User: The target is CutA1 divalent ion tolerance protein: MNDECDGKGGAVVILSTAPASEAGDLARYLVERHLAACVNVIPVQSFYRWEGTVHHEPEELLIIKTTADLTEQITVAICSHHSYQVPEVIALPIIGGSVPYLDWVREMTGEPPV

The starting minibinder is: RPGQRISLRQQHEIAMNLLARLIAERRREAADGSVSDGERENLLRRARALEELRPEVTAEYREAMARQ

Predicted structure:
């Protein structure tokens, strides 16, 4: 529970959206680089206002499980991997959960073991 | 998503500008005399991790441009 001991901060969920053509590669990159323990990719329908009109488009939601200290690196990775003008990146704290799962999240993120 | 998709060049510029801003912010925070030694070490570690991303972001951009 004391996530300050290893410098990683607490577990967080990062929500981001991407075009379907880019979401899988971004998810793979995040996990392979130990930036995230797990990424779920879910098709969604997005509605938003831009330049005075409401837009509707399909895209993919990435649900990224990671540690708080990696949020900025993940934001950079997302910005470098998808083609949206304004990237959607939102970090939410995980206020609780099963201890074995949260321990696994912390273990799978950051520098890999030697 | 706001607007149309952006070019690879614009995407790279946005990523590099964000990276530079985040590095500068972490270094400014670490230089603040009110932060503890542990906080300072954490901030500097994060700044260094961000610096190490710079060549990776550039390499990915160059690879993407070569595929166009």
């Amino acid at each position: 529970m004391n996530d300050e001991c290893d410098g990683k901060g607490g577990a967080v969920v990062i929500l981001s959206t991407a075009p379907a053509s880019e979401a899988g590669d971004l998810a793979r990159y995040l996990v392979e680089r130990h930036l995230a323990a797990c990424v779920n990719v879910i098709p969604v329908q997005s509605f938003y206002r831009w330049e005075g009109t409401v837009h509707h488009e399909p895209e993919e939601l990435l649900i990224i499980k990671t540690t708080a200290d990696l949020t900025e690196q993940i934001t950079v990775a997302i910005c470098s991997h998808h083609s949206y003008q304004v990237p959607e990146v939102i970090a939410l704290p995980i206020i609780g959960g099963s201890v074995p799962y949260l321990d696994w999240v912390r273990e799978m993120t950051g520098e890999p073991p030697v | 998503r706001p607007g149309q998709r952006i070019s690879l060049r614009q995407q790279h510029e946005i990523a590099m500008n964000l990276l530079a801003r985040l590095i500068a912010e972490r270094r400014r925070e670490a230089a603040d005399g009110s932060v503890s030694d542990g906080e300072r070490e954490n901030l500097l570690r994060r700044a260094r991790a961000l610096e190490e991303l710079r060549p990776e972001v550039t390499a990915e951009y160059r690879e993407a441009m070569a595929r166009q």

Reply: All structures and binding outcomes here are computed rather than measured.

User: The first trial changes binder Arg1 to Pro. This loop arginine rests on target Tyr84, and its backbone hydrogen-bonds to target Tyr48. How should the variant rank against the starting design?

Reply: Level with it in the predictions, so the start remains the best design so far. Proline keeps both contacts, and the backbone of binder Gln4 gains a hydrogen bond to target Gln85. The arginine side chain seems dispensable here.

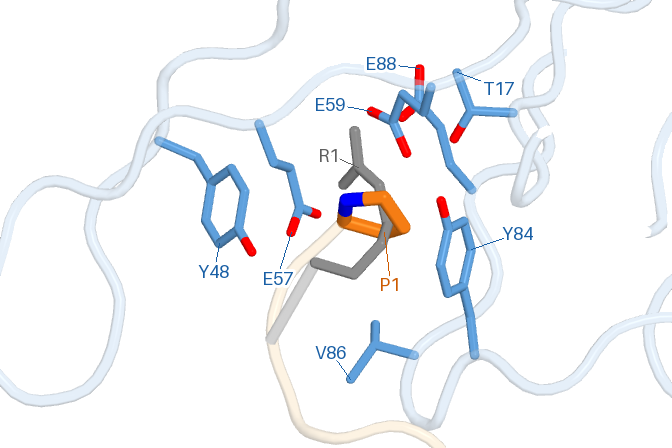
Arg1 to Pro, with the old side chain gray, the new one orange and target residues, including Tyr48 and Tyr84, blue. Dashes in these pictures mark polar contacts in a single prediction; the discussion ignores those that don't recur across predictions.

User: I need a binder at least as good as the best design so far. Does Leu18 to Phe, where the first helix lies against target Thr75 and Val76, clear that bar?

Reply: No, it is predicted to fall short. No reliable bound structure emerges, possibly because the rigid ring cannot fit where leucine does.

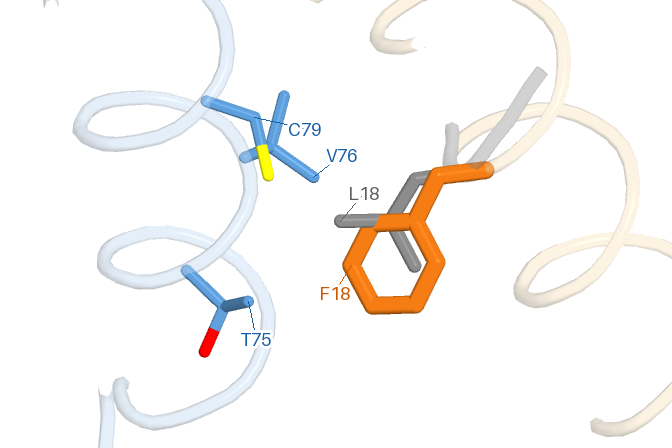
Leu18 to Phe beside target Thr75, Val76 and Cys79.

User: Could Gly3 to Val, Ile14 to Gln, Ala49 to Gln and Leu50 to Arg together boost affinity? The first three only graze target Trp50, Gln85 and Gln73, respectively, while Leu50 sits against target Glu72 and Gln73.

Reply: No, they are predicted to reduce it, and the binder's placement becomes uncertain. Losing the leucine's packing may contribute, but no mutation can be singled out.

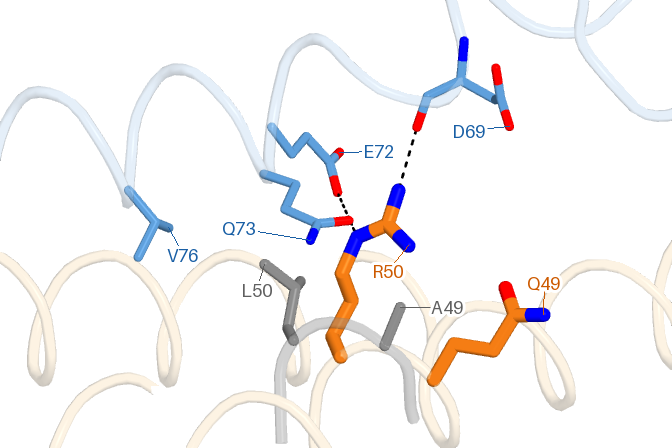
Leu50 to Arg and Ala49 to Gln near target Glu72 and Gln73.

User: Binder Gln11, in the first helix, touches target Ser80 and His82 and hydrogen-bonds to the serine's backbone. Is Gln11 to His likely to harm binding?

Reply: Yes, harm is predicted, with no dependable model of the complex. A ring may be unable to place a hydrogen-bond donor where the flexible glutamine does.

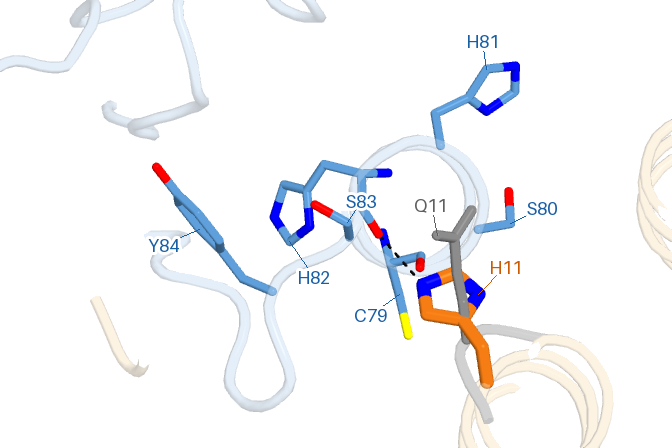
Gln11 to His beside target Ser80 and His82.

User: Can you tell me whether Leu53 to Val improves or worsens binding? This second-helix leucine leans on target Gln73 and Val76.

Reply: Neither; it looks neutral in the predictions and is not kept. The shorter valine reaches only Gln73. Elsewhere, binder Arg1, Gln4 and Glu60 gain interactions with target Glu57, Trp50 and Tyr29, respectively, which may compensate.

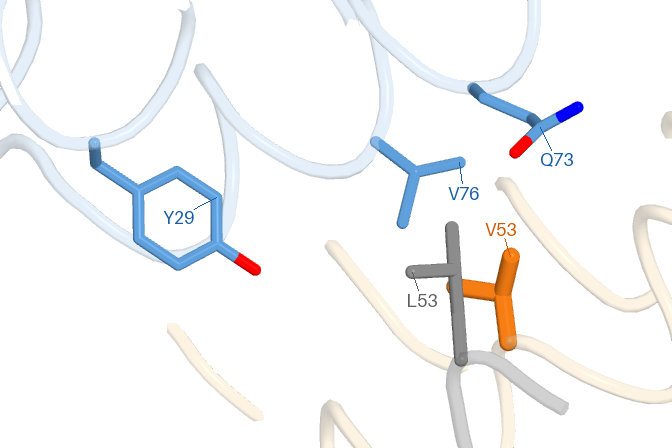
Leu53 to Val near target Tyr29, Gln73 and Val76.

User: Does combining Arg1 to Phe, Gln11 to Phe, Ile14 to Ser and Val57 to His make the binder less effective? On the target, the arginine meets Tyr48 and Tyr84, the glutamine and valine both touch Ser80, and the isoleucine skims Gln85.

Reply: Yes, it is predicted to be less effective, and no clear binding mode appears. Phenylalanine cannot make the glutamine's hydrogen bond, which is one possible cause among several.

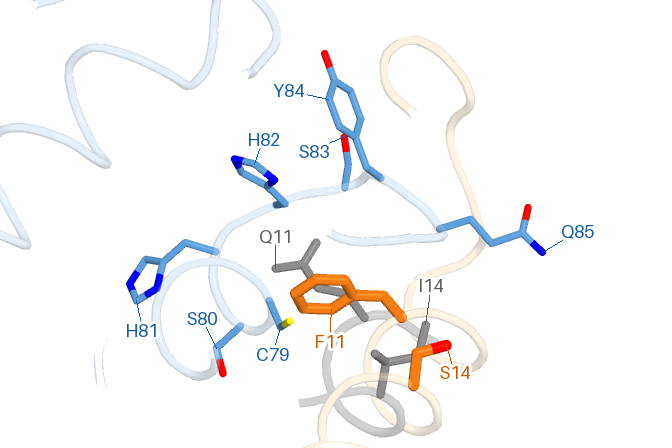
Gln11 to Phe and Ile14 to Ser near target Ser80, His82 and Gln85.

User: How should a variant with Leu18 to Tyr, Ala49 to Tyr, Leu50 to Asn and Leu53 to His rank? The leucines cover target Glu72, Gln73, Thr75 and Val76, and the alanine just reaches Gln73.

Reply: Below the best design so far in predicted binding, without a trustworthy complex. Replacing so much aliphatic surface with polar or bulky groups plausibly spoils the fit against this target helix.

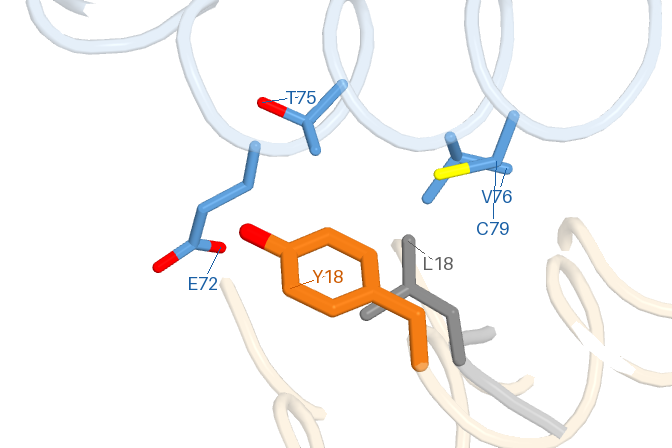
Leu18 to Tyr near target Thr75, Val76 and Cys79.

User: Binder Glu60, in the second helix, touches target Tyr29 and hydrogen-bonds to target His81. Is Glu60 to Tyr at least as good as the best design so far?

Reply: Yes, it is predicted to match it, though it is not adopted. Tyrosine lies against target Ser80 and His81, and binder Glu56 adds packing with target Arg33. That packing may offset the lost hydrogen bond.

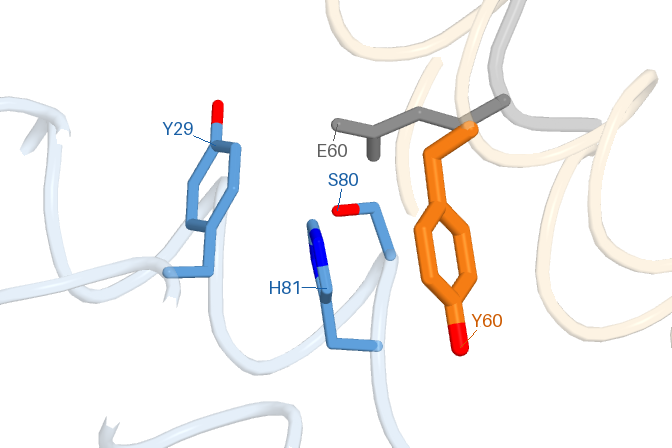
Glu60 to Tyr beside target Tyr29, Ser80 and His81.

User: Could Arg1 to Tyr, Leu19 to His, Leu50 to Met and Glu56 to Asp strengthen binding? In that order, the old residues contact target Tyr48 and Tyr84; Val76; Glu72 and Gln73; and Arg33, through a salt bridge.

Reply: No, weaker binding is expected. The model cannot place this binder with confidence, so contacts do not reveal which mutation is responsible.

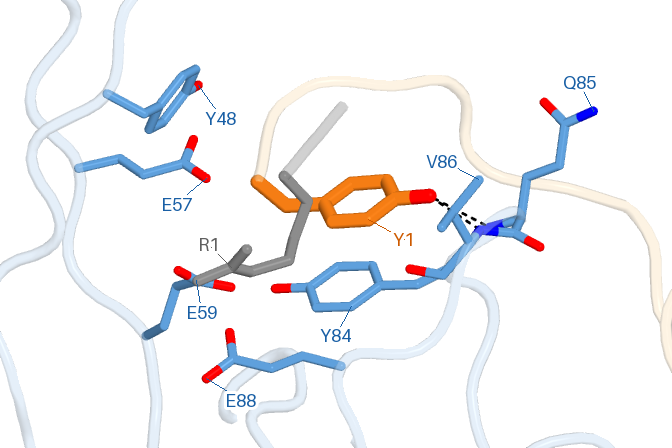
Arg1 to Tyr near target Tyr48, Tyr84 and Glu88.

User: Is Leu50 to Tyr alone likely to be harmful? The leucine sits in the second helix, against target Glu72 and Gln73.

Reply: Yes, it is predicted to hurt binding, and the bound arrangement is unresolved. Leucine probably fits against the nonpolar stems of those target side chains, where tyrosine may be too large.

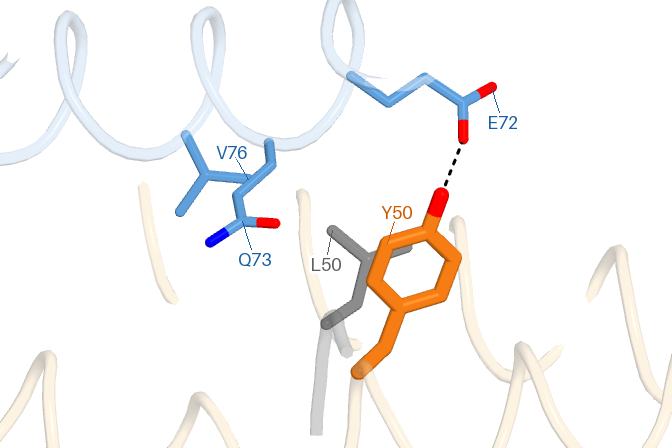
Leu50 to Tyr beside target Glu72, Gln73 and Val76.

User: Does Gln4 to Thr improve or worsen binding? This loop glutamine hardly contacts target Gln85.

Reply: Neither, by the predictions, so glutamine stays. Threonine touches target Trp50 and forms a backbone-to-backbone hydrogen bond with Gln85. The contacts do not explain why no benefit follows.

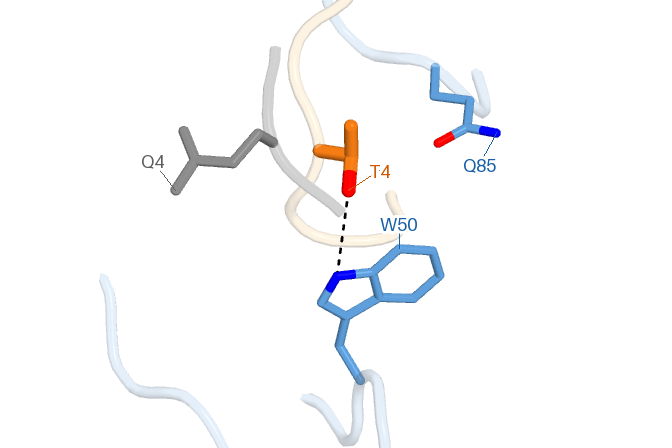
Gln4 to Thr beside target Trp50 and Gln85.

User: Do Arg1 to Val, Pro2 to Trp, Gln11 to Tyr and Ala49 to Thr render the binder less effective? On the target, the arginine contacts Tyr48 and Tyr84, the proline Trp50, the glutamine Ser80 and His82, and the alanine, faintly, Gln73.

Reply: Yes, computed binding is weaker, with no convincing complex. The glutamine's hydrogen bond is again a suspect, though this trial cannot isolate it.

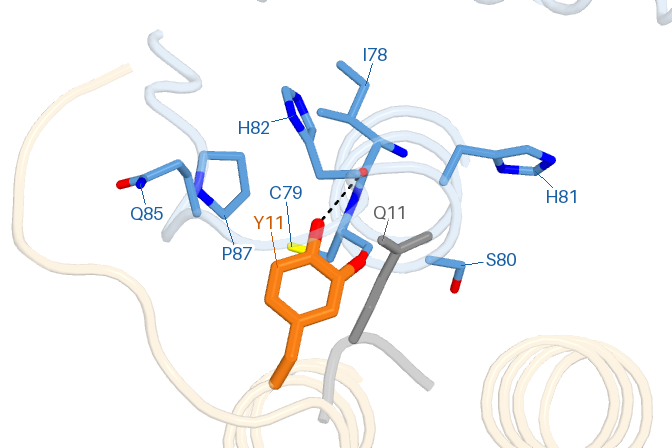
Gln11 to Tyr in the combined variant, near target Ser80, His81 and His82.

User: How should Gln11 to Tyr rank by itself, replacing only the side chain that bonds to the backbone of target Ser80?

Reply: Below the best design so far, according to the predictions, and again without a reliable placement. Together with the histidine result, this suggests the site suits a slender amide better than a ring.

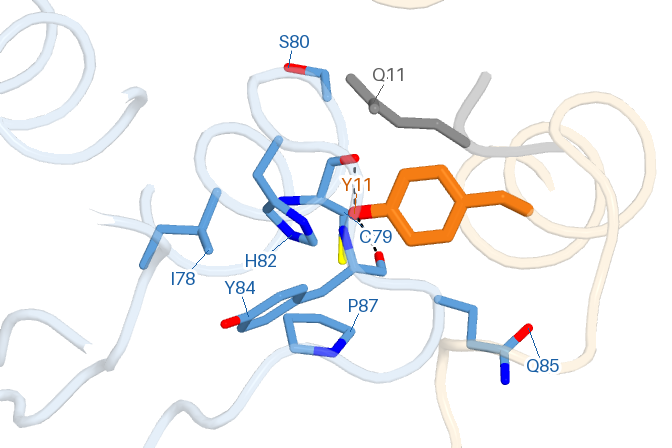
Gln11 to Tyr alone, near target Cys79, Ser80 and His82.

User: Take Arg1 to Val, Arg46 to Glu, Glu56 to Leu and Val57 to Phe. Binder Arg46 and Glu56 form salt bridges with target Glu72 and Arg33, Arg1 meets target Tyr48 and Tyr84, and Val57 touches target Ser80. Does this variant at least equal the best design so far?

Reply: No, its predicted binding falls short, and its position on the target is unclear. A glutamate facing target Glu72 could be repelled, although the other mutations may also matter.

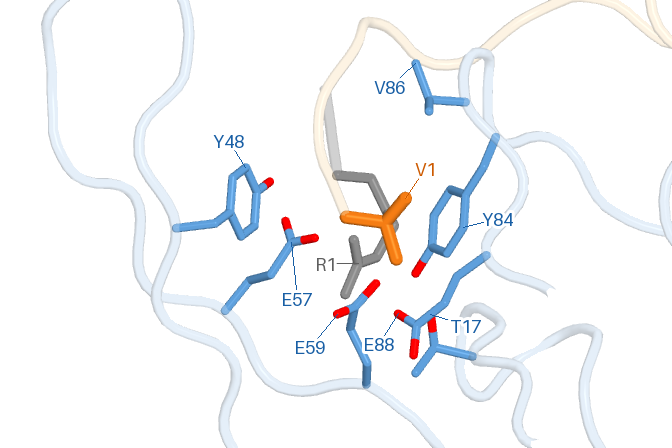
Arg1 to Val near target Tyr48, Tyr84 and Glu88.

User: Could Glu56 to Met, replacing the second helix's salt-bridge partner for target Arg33, boost affinity?

Reply: No, predicted affinity stays level, and glutamate is retained. Methionine rests against Arg33, suggesting that packing can stand in for the charge pair. Binder Gln11 and Glu60 gain hydrogen bonds to target His82 and Tyr29, while binder Leu22 loses touch with target Glu72.

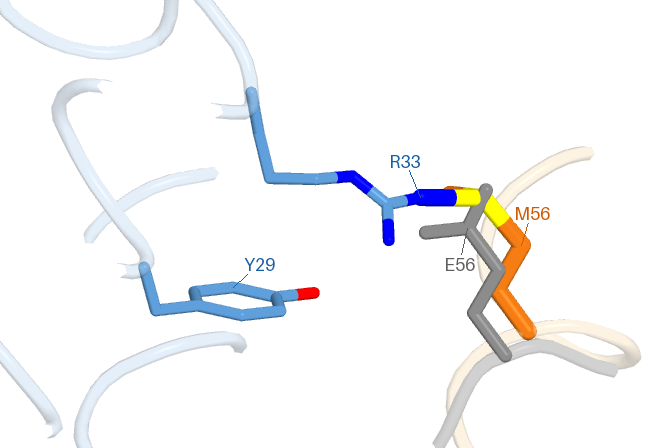
Glu56 to Met beside target Tyr29 and Arg33.

User: Is Leu19 to Ser likely to harm binding? This first-helix leucine presses against target Val76.

Reply: No, it is predicted to help, and this becomes the best design so far. Serine still touches Val76, while binder Ile14 now packs against target Cys79 and binder Ala49 against target Gln73. A smaller side chain may let both helices settle closer.

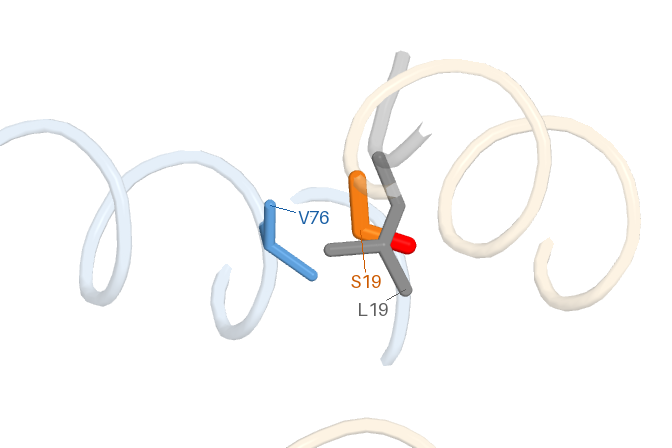
Leu19 to Ser beside target Val76.

User: From that design, does Ser19 to Tyr improve or worsen binding at the contact with target Val76?

Reply: It worsens predicted binding greatly, so serine stays. No credible complex forms in the model. With serine ahead of leucine and tyrosine far behind serine, space here appears tight.

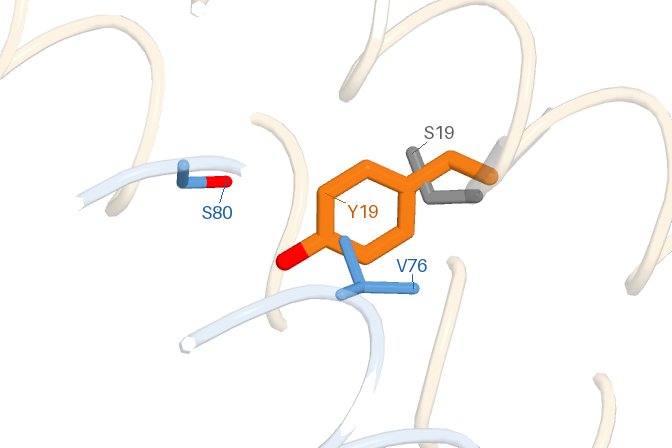
Ser19 to Tyr near target Val76 and Ser80.

User: Does Ala49 to Gly make the binder less effective? This second-helix alanine now rests on target Gln73.

Reply: No, it is predicted to be more effective and is carried forward. Glycine only brushes Gln73. Binder Gln4 and Arg45 gain contacts with target Gln85 and Gly7, while binder Leu18 loses target Thr75. Glycine usually costs helix stability, but removing the methyl group may allow better seating.

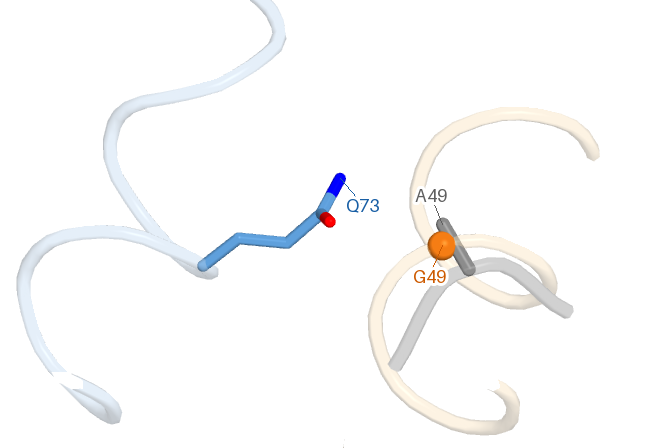
Ala49 to Gly beside target Gln73.

User: Consider Arg1 to Gln, Gly3 to Arg, Leu53 to Gln and Val57 to Leu. Binder Arg1 now bonds through its backbone to target Tyr48 and Glu57, touches target Tyr84 and forms a salt bridge with target Glu88. Gly3 grazes target Tyr48 and Trp50, Leu53 meets target Gln73 and Val76, and Val57 meets target Ser80. How should this variant rank?

Reply: Above the best design so far in predicted binding, so all four mutations are kept. Gln1 hydrogen-bonds to target Tyr48 and touches target Trp50. Arg3 lies along target Tyr48, Glu57 and Tyr84, forming salt bridges with target Glu59 and Glu88. Gln53 keeps the leucine's contacts and adds a hydrogen bond to the backbone of target Gln73, while Leu57 makes only glancing contacts.

Binder Pro2 and Glu60 also gain hydrogen bonds to target Val86 and Tyr29, and binder Gln4 loses its packing against target Gln85. Arginine at position 3 seems well suited to that acidic, aromatic patch, but its contribution is not isolated.

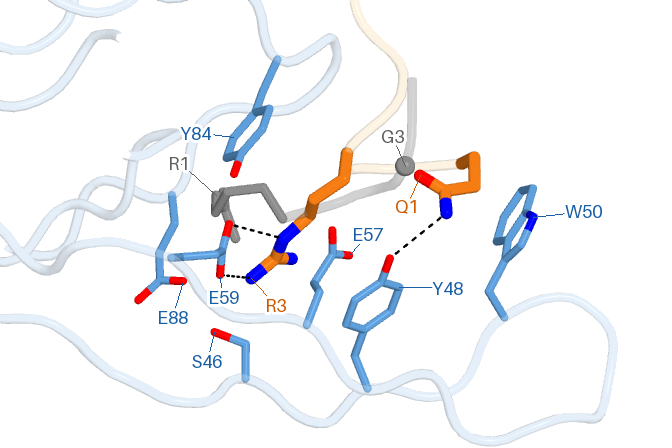
Arg1 to Gln and Gly3 to Arg, with the old binder overlaid on the new pose, near target Tyr48, Trp50, Glu59 and Glu88.

User: Which design is best overall?

Reply: That variant, which is predicted to bind far better than the start. It carries Arg1 to Gln, Gly3 to Arg, Leu19 to Ser, Ala49 to Gly, Leu53 to Gln and Val57 to Leu: QPRQRISLRQQHEIAMNLSARLIAERRREAADGSVSDGERENLLRRARGLEEQRPELTAEYREAMARQ

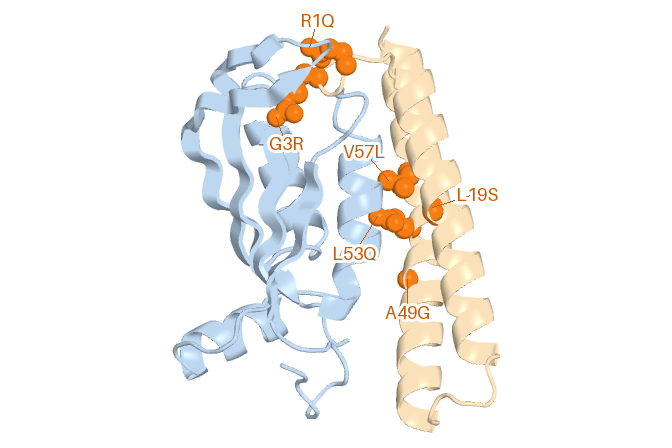
The whole final complex, with the target pale blue, the binder pale orange and side chains that differ from the start as orange spheres.

User: What does this target want from a binder?

Reply: The predictions favor an opening loop whose backbone, at positions 2, 4 and 6, pairs with target Val86, Gln85 and Ser83. The best design also places Arg3 by target Glu59 and Glu88, and binder Arg5, Arg26, Arg45 and Arg46 by the acidic target residues Glu22, Asp69 and Glu72.

On the binder's helices, they favor glutamine at 11, leucines at 18 and 50, and small residues at 19 and 49, facing target Val76 and Gln73. Binder positions 1, 4, 53, 56 and 60 appear more tolerant. The main thing to avoid is an aromatic ring at binder position 11, 18, 19 or 50, since each alone lowers predicted binding.